Interviewer: A phenylalanine on a helix of our target, the LppP/LprE lipoprotein of Corynebacterium variabile, sits among the side chains of a 78-residue minibinder.

The target is: MDPDSPVITSHTADVPAPELDGMTWVYHGESNYDPCAALSYATVVQSEVGDAQFQSQLMLFHDGEYLGVGTDTVQQHTEVVDSGDDFVTVRYKDYEALRDSGEPFAAAPKYTTVVTYRWVGDHVEPEGRIPNLD

The starting binder is: GKEKLRLSFPVSKKTSRKELYKLAYKAYKELEKHPGIFSSLKEYVKKNGFDPIEAIFYELLVQKHEPKSDIAELEFDN

The two are predicted to dock like this:
């Protein structure tokens, strides 16, 4: 794998812009990029807000070619917890579940949703519910 | 600490996630002007590995889904 590949950084501008004016996506080296893998990923985070990173997005690649993003909305956190030659498993914070629980924000670590993205021969298929869409 | 900051924003069920992010950023910038209150919020969220702007965004999201009014009220203290 090559997390320093210029293919990753050449596509950060192709990710739909963060939902704050004047912000860009920044790549900090989190990737399993492999031009021989059926599926690989890179994560990007919003350019700085003081000492806070606010928005994140998942970039996906097939045979080294950029495919697009993992979610239609930005997420506040994106954690890749497993990956292989044809899949990426991501843990997202699930603010819908936290809201439905009625618990305070401090309980947020208890509420996550896991989505596995898999190359199924001709496209990426997400397995699981993608949270934070509405 | 006995300082309070109260902020109000137009938020309803129709308010988009994009607008909620903008409002959270606006509230964050206002909090930066109140270092005692801002430090208290930063300490609270740091224990849980989150940023202050996440906590603000979540509170606005909760109020968006409440059926009470078209105004979100945020209150911060130290």
């Amino acid at each position: 794998m090559d997390p320093d590949s210029p293919v990753i950084t050449s596509h950060t501008a192709d990710v739909p812009a963060p939902e704050l004016d004047g912000m860009t996506w920044v790549y900090h080296g989190e990737s399993n990029y492999d031009p021989c893998a059926a599926l690989s990923y890179a994560t990007v985070v919003q350019s700085e807000v003081g000492d806070a990173q606010f928005q994140s997005q998942l970039m996906l690649f097939h045979d080294g070619e950029y495919l697009g993003v993992g979610t239609d909305t930005v997420q506040q956190h994106t954690e890749v917890v497993d990956s292989g030659d044809d899949f990426v498993t991501v843990r997202y914070k699930d603010y819908e579940a936290l809201r439905d629980s009625g618990e305070p924000f401090a309980a947020a670590p208890k509420y996550t949703t896991v989505v596995t993205y898999r190359w199924v021969g001709d496209h990426v298929e997400p397995e699981g519910r993608i949270p934070n869409l509405d | 600490g006995k300082e309070k900051l109260r902020l109000s924003f137009p938020v309803s069920k129709k308010t988009s996630r994009k607008e909620l992010y903008k409002l959270a950023y606006k509230a964050y910038k206002e909090l930066e002007k109140h270092p005692g209150i801002f430090s208290s919020l930063k300490e609270y969220v740091k224990k849980n590995g989150f940023d202050p702007i996440e906590a603000i965004f979540y509170e606005l999201l909760v109020q968006k889904h409440e059926p009470k009014s078209d105004i979100a009220e945020l209150e911060f203290d130290n």

How are changes to the binder judged?

Designer: Structures and outcomes all come from a prediction model's assessment of the interface, with nothing measured in a lab. Each trial modifies the current lead and is compared with it.

Interviewer: What happens with serine in place of Val45, tyrosine in place of Phe50 and tryptophan in place of Tyr58?

Designer: Predicted binding holds level, so the starting design stays. Ser45 gives up target Phe105, while Tyr50 keeps only that partner. Trp58 covers the same patch as the tyrosine.

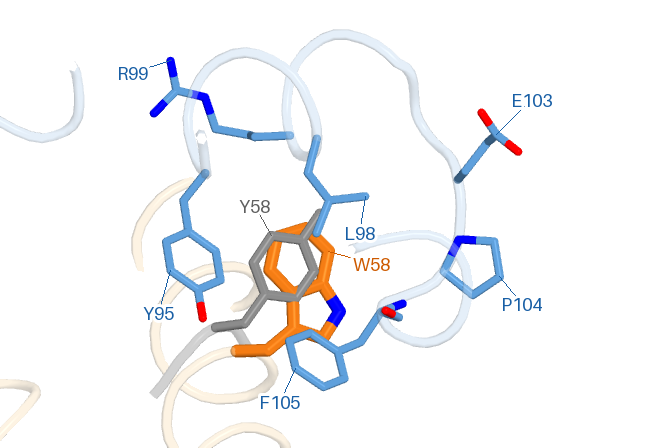
Tryptophan in place of Tyr58, old side chain gray and new orange, with target residues including Tyr95 and Phe105 in blue. In every panel, a dashed line is a polar contact in that particular model; the text follows the consensus of the predictions, so the two can differ.

Interviewer: And proline in place of Tyr25, leucine in place of Phe50, lysine in place of Glu54 and tryptophan in place of Tyr58?

Designer: That comes out far behind in the prediction, with no reliable placement. Proline may disrupt the binder's first helix, and lysine reverses a charge that hydrogen-bonded to target His77 and Tyr95.

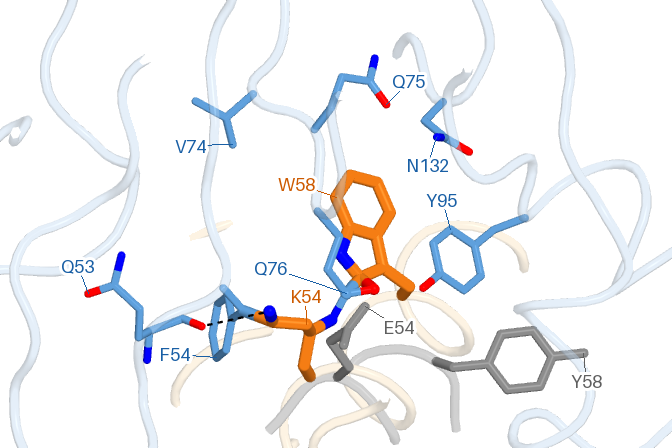
Tryptophan in place of Tyr58 and lysine in place of Glu54, with target Gln76 and Tyr95.

Interviewer: Tryptophan in place of Tyr21, glycine in place of Ala24 and lysine in place of Ile53?

Designer: It underperforms in silico, and its pose is uncertain. Tyr21 and Ile53 both lay against target Phe54, where a charge may fit poorly. Glycine could also loosen the first helix.

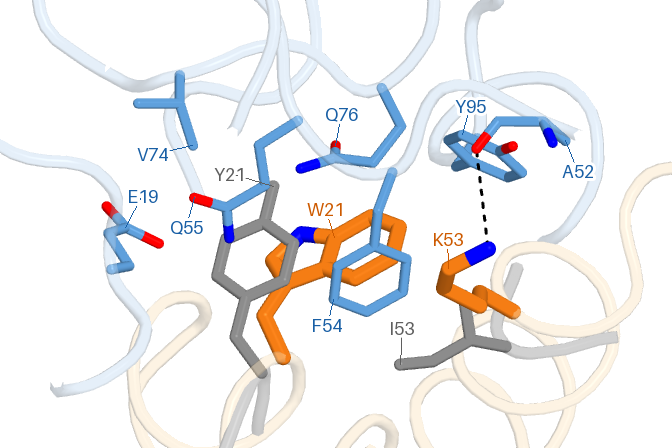
Tryptophan in place of Tyr21 and lysine in place of Ile53, with target Phe54.

Interviewer: Phenylalanine in place of both Tyr28 and Tyr58, with aspartate in place of Asn78?

Designer: The prediction hardly moves. Phe28 settles against target Val49 and Gly50, and Asp78 stays off the interface. Phe58 keeps the tyrosine's packing, suggesting the hydroxyl's bond to target Arg99 is dispensable.

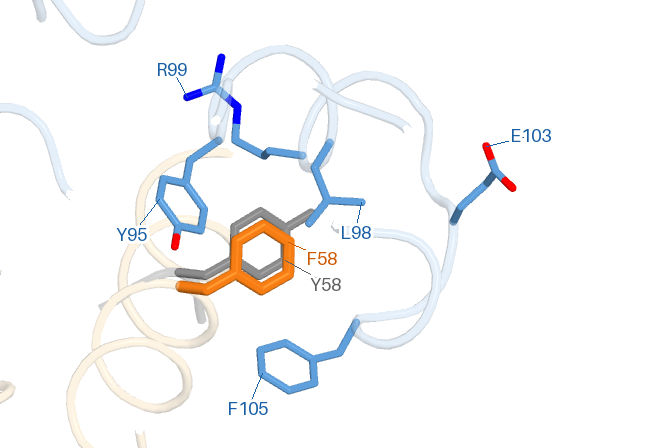
Phenylalanine in place of Tyr58, with target Leu98 and Arg99.

Interviewer: What about asparagine in place of Lys22, serine in place of Asp51, phenylalanine in place of Tyr58 and histidine in place of Leu74?

Designer: This is predicted to bind more tightly and becomes the current lead. Where Lys22 only grazed a target loop, Asn22 hydrogen-bonds to its Asp21 backbone, and binder Lys18 gains a salt bridge to that aspartate. This may outweigh Ser51 letting go of target Ala52 and Gln53. Phe58 keeps its packing, and His74 makes no lasting contact.

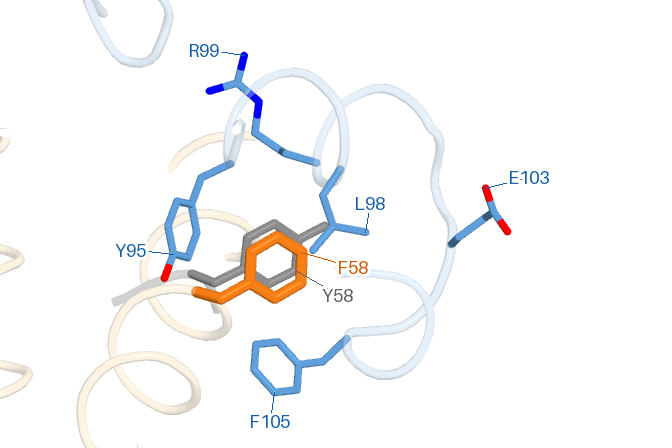
Phenylalanine in place of Tyr58, with target Tyr95 and Phe105.

Interviewer: Histidine in place of Tyr44, tryptophan in place of Glu59 and isoleucine in place of Val62?

Designer: They tie with the current lead in silico. Ile62, on the third helix, rests more fully on target Arg99, but neither new ring engages the target.

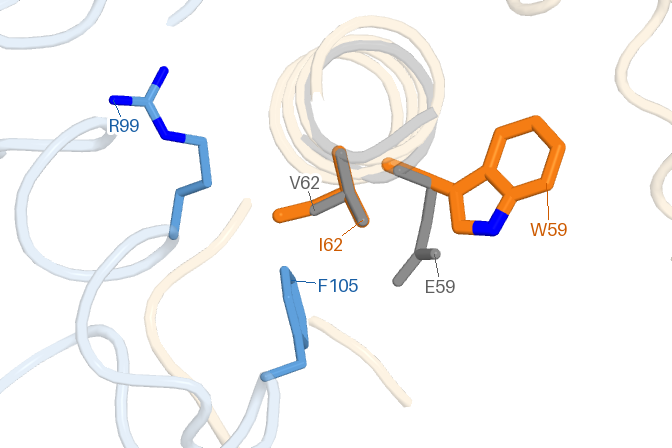
Isoleucine in place of Val62 and tryptophan in place of Glu59, with target Arg99.

Interviewer: Valine in place of Arg17, lysine in place of Phe38 and methionine in place of Phe50?

Designer: Expected binding is similar. Lys38 pairs with target Asp51, but Met50 loses target Lys93 and Pro109, and binder Glu54 loses its bond to target Tyr95. Gains and losses may cancel.

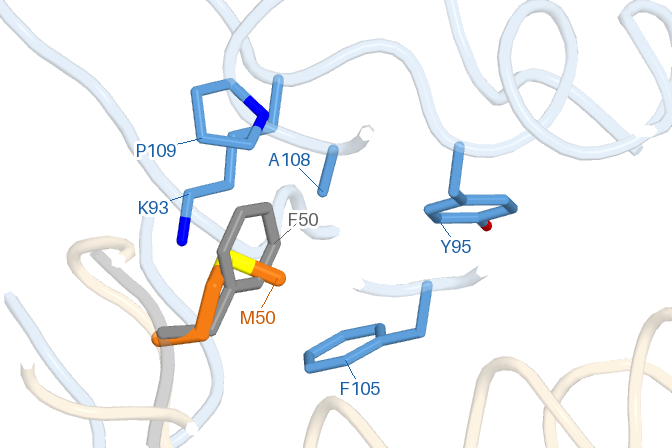
Methionine in place of Phe50, with target Phe105 and Ala108.

Interviewer: Asparagine in place of both Arg17 and Tyr28, lysine in place of Tyr25 and methionine in place of Phe50?

Designer: These are predicted to diminish binding sharply, leaving no dependable pose. Met50 was tolerated before, so I suspect the first helix, where Tyr25 covered target Leu20 and Met23, and Tyr28 covered target Ala52.

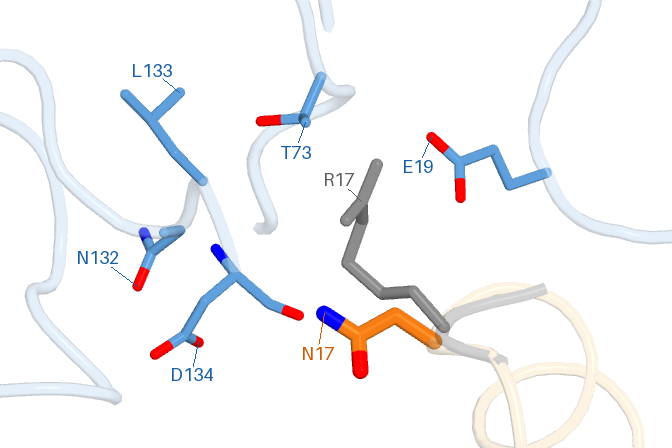
Asparagine in place of Arg17, overlaid on the earlier pose, with target Thr73.

Interviewer: Arginine in place of both Tyr25 and Phe58, with alanine in place of Glu59?

Designer: It badly underperforms in silico, and the binder shifts. Arg25 only brushes target Leu20, and Arg58 leaves the target's Tyr95 and Phe105 patch for Asn132. Charged groups probably substitute poorly for rings on these greasy surfaces.

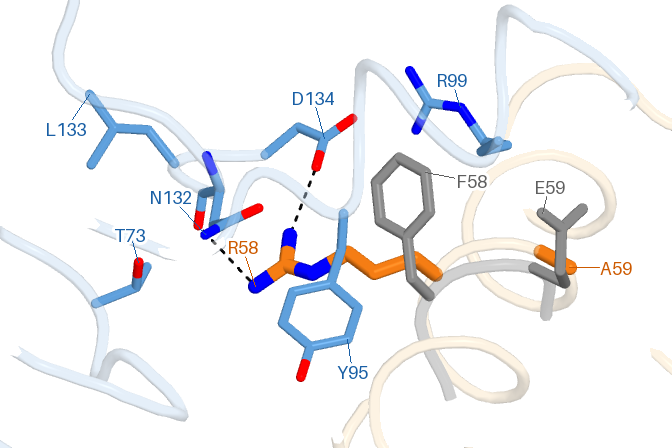
Arginine in place of Phe58 and alanine in place of Glu59, the old binder overlaid on the new pose, with target Arg99 and Asn132.

Interviewer: Glutamine in place of Phe50, tryptophan in place of Ile53 and tyrosine in place of Glu59?

Designer: The prediction is a draw. Gln50 trades broad packing for a bond to the backbone of target Phe105. Trp53 additionally reaches target Leu20 and Gln53, without evident net benefit.

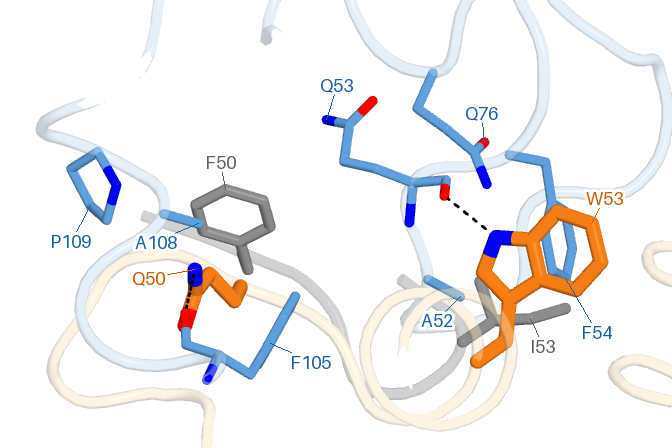
Glutamine in place of Phe50 and tryptophan in place of Ile53, with target Phe54 and Phe105.

Interviewer: Methionine in place of Tyr25, arginine in place of Tyr28 and phenylalanine in place of Ile53?

Designer: That design is predicted to bind more weakly. Met25 loses target Met23, and the other two positions lose target Ala52. Arg28's new salt bridge to target Asp51 apparently cannot compensate.

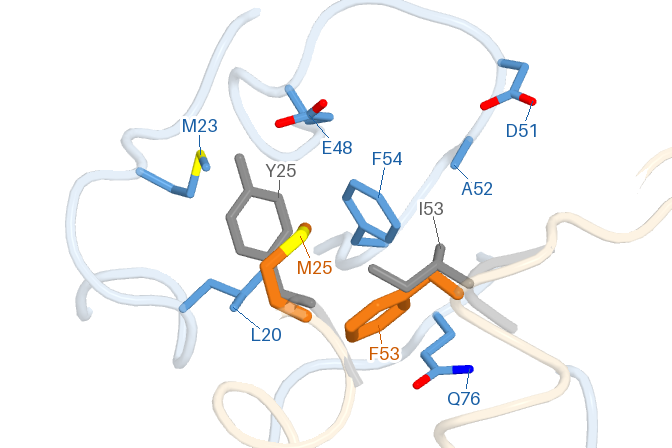
Methionine in place of Tyr25 and phenylalanine in place of Ile53, with target Met23 and Ala52.

Interviewer: Lysine in place of Asn22, phenylalanine in place of Tyr25, threonine in place of Pro52 and tyrosine in place of Phe57?

Designer: It comes out behind in the prediction. Lys22 takes over Lys18's salt bridge to target Asp21, but the asparagine's backbone bond and packing disappear. That is a plausible cause, since Phe25 preserves the tyrosine's contacts.

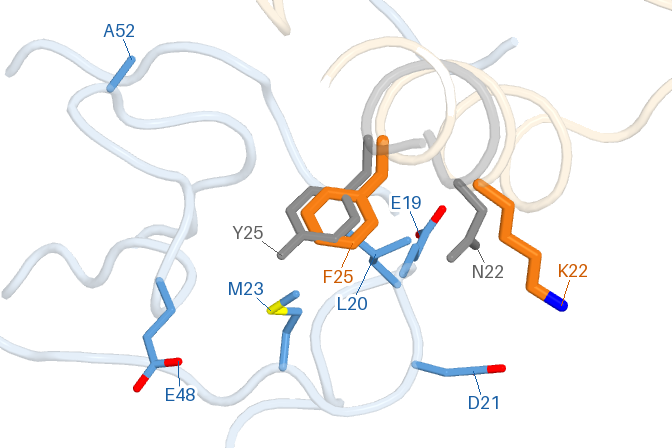
Phenylalanine in place of Tyr25 and lysine in place of Asn22, with target Leu20 and Asp21.

Interviewer: Glutamate in place of Arg17, isoleucine in place of both Tyr25 and Leu61, and phenylalanine in place of Tyr44?

Designer: Much weaker binding is predicted, with no trustworthy pose to explain it. Isoleucine may cover target Leu20 and Met23 poorly, and Glu17 may be repelled by target Glu19 and Asp134.

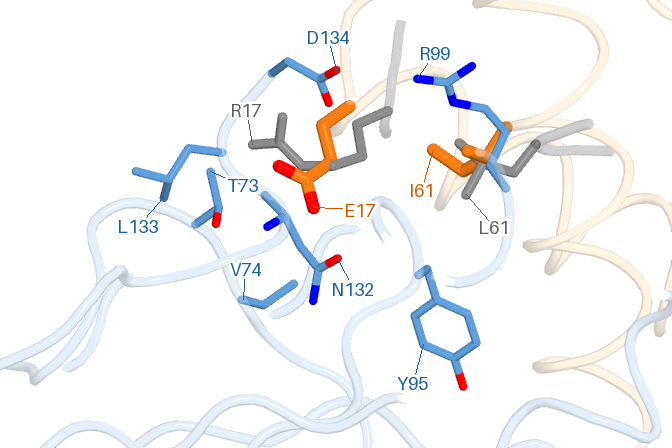
Glutamate in place of Arg17 and isoleucine in place of Leu61, with target Tyr95 and Asp134.

Interviewer: Histidine in place of Tyr21, tryptophan in place of Tyr25 and aspartate in place of Gly49?

Designer: It runs level in silico, so the current lead stays. His21 hydrogen-bonds to target Glu19, Gln55 and Gln76, while Trp25 still covers target Leu20 and Met23. Other rings seem acceptable at both positions.

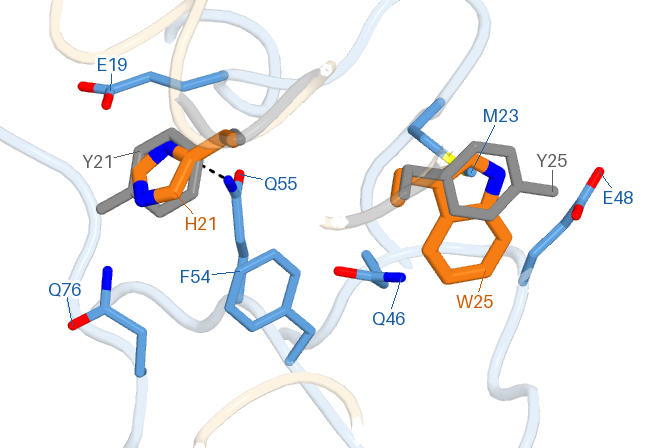
Histidine in place of Tyr21 and tryptophan in place of Tyr25, with target Met23 and Gln55.

Interviewer: Alanine in place of Ser40, threonine in place of Ile53 and tryptophan in place of Phe57?

Designer: Together they are predicted to boost binding, and all carry forward. On the third helix, Thr53 keeps isoleucine's packing against target Ala52 and Phe54 and adds hydrogen bonds to the backbone of target Asp51. The larger Trp57 retains target Phe54 and Tyr95 and also reaches Gln76. Either could be responsible, whereas Ala40 lies outside the interface.

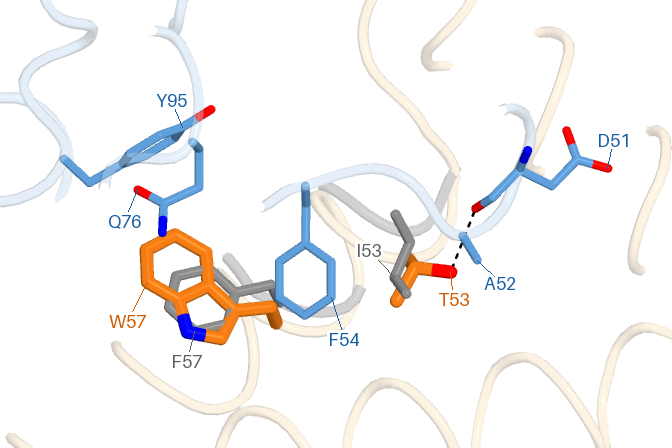
Threonine in place of Ile53 and tryptophan in place of Phe57, with target Asp51, Phe54 and Gln76.

Interviewer: Histidine in place of Arg17, serine in place of Thr53 and valine in place of Ala55?

Designer: The prediction puts that far behind. His17 loses arginine's salt bridge to target Glu19, and Ser53 loses the bonds to target Asp51, perhaps because threonine's methyl helped orient the residue. Val55 still touches target Phe105 but might crowd it.

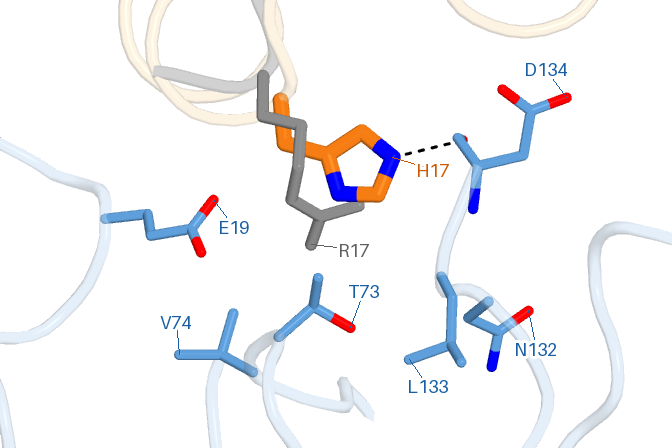
Histidine in place of Arg17, with target Glu19 and Asp134.

Interviewer: Glutamate in place of Arg17, arginine in place of Lys18 and lysine in place of Tyr25?

Designer: This underperforms heavily in silico. Arg18 keeps the bridge to target Asp21, but Glu17 nearly disengages from target Glu19 and Asp134, consistent with repulsion. Lys25 pairs with target Glu48 while giving up Met23 and Ala52.

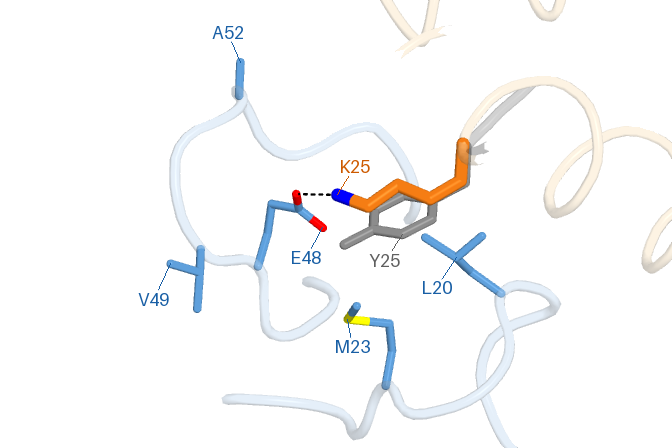
Lysine in place of Tyr25, with target Met23 and Glu48.

Interviewer: Valine in place of both Asn48 and Pro52, with alanine in place of Phe50?

Designer: It outperforms the current lead in silico and replaces it. On the second helix, Asn48 touched only target Pro109, whereas nonpolar Val48 also meets target Phe105 and Ala106. Ala50, in the adjoining loop, keeps only target Phe105, possibly making room for binder Glu54's regained salt bridge to target Lys93. Val52 touches target Asp51 as proline did.

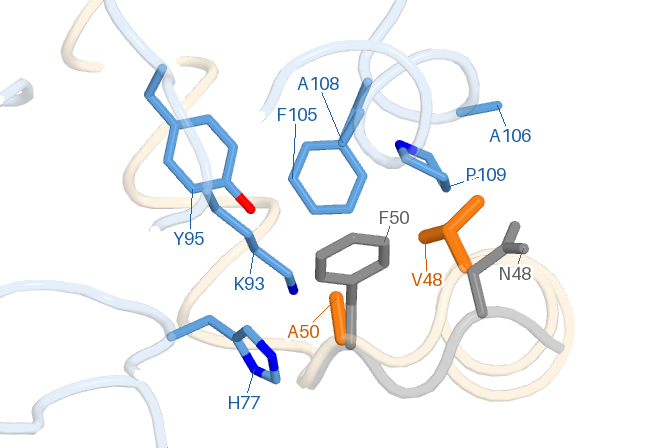
Alanine in place of Phe50 and valine in place of Asn48, with target Phe105 and Pro109.

Interviewer: Which design is best overall?

Designer: That one, which is predicted to bind far more tightly than the start. It carries Asn22, Ala40, Val48, Ala50, Ser51, Val52, Thr53, Trp57, Phe58 and His74.

Its sequence is: GKEKLRLSFPVSKKTSRKELYNLAYKAYKELEKHPGIFSALKEYVKKVGASVTEAIWFELLVQKHEPKSDIAEHEFDN

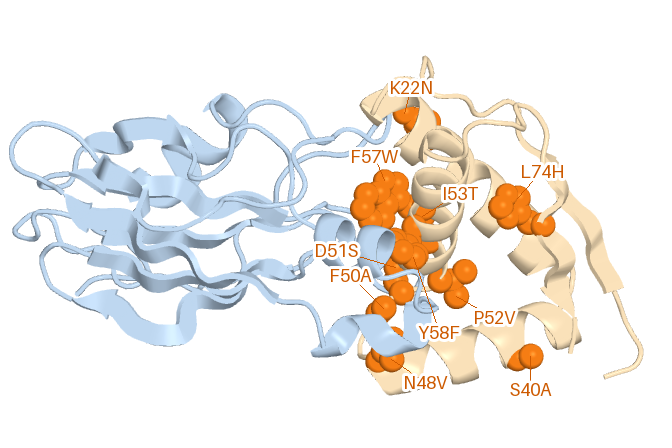
The final complex, target pale blue and binder pale orange, with side chains that differ from the start as orange spheres.

Interviewer: So what does this target want from a binder?

Designer: The changes came in groups, so individual roles are inferred. The predictions favor rings at binder positions 21 and 57 around target Phe54, at 25 over target Leu20 and Met23, and at 58 against target Tyr95 and Phe105. Small nonpolar residues at 48 and 50 suffice beside that phenylalanine.

Around this core, they favor binder Lys18 and Asn22 at target Asp21, Thr53 at the backbone of target Asp51, and Glu54 at target Lys93 and Tyr95. They disfavor designs with glutamate at 17, a nonaromatic residue at 25, lysine or serine at 53, or positive charge at 54 or 58.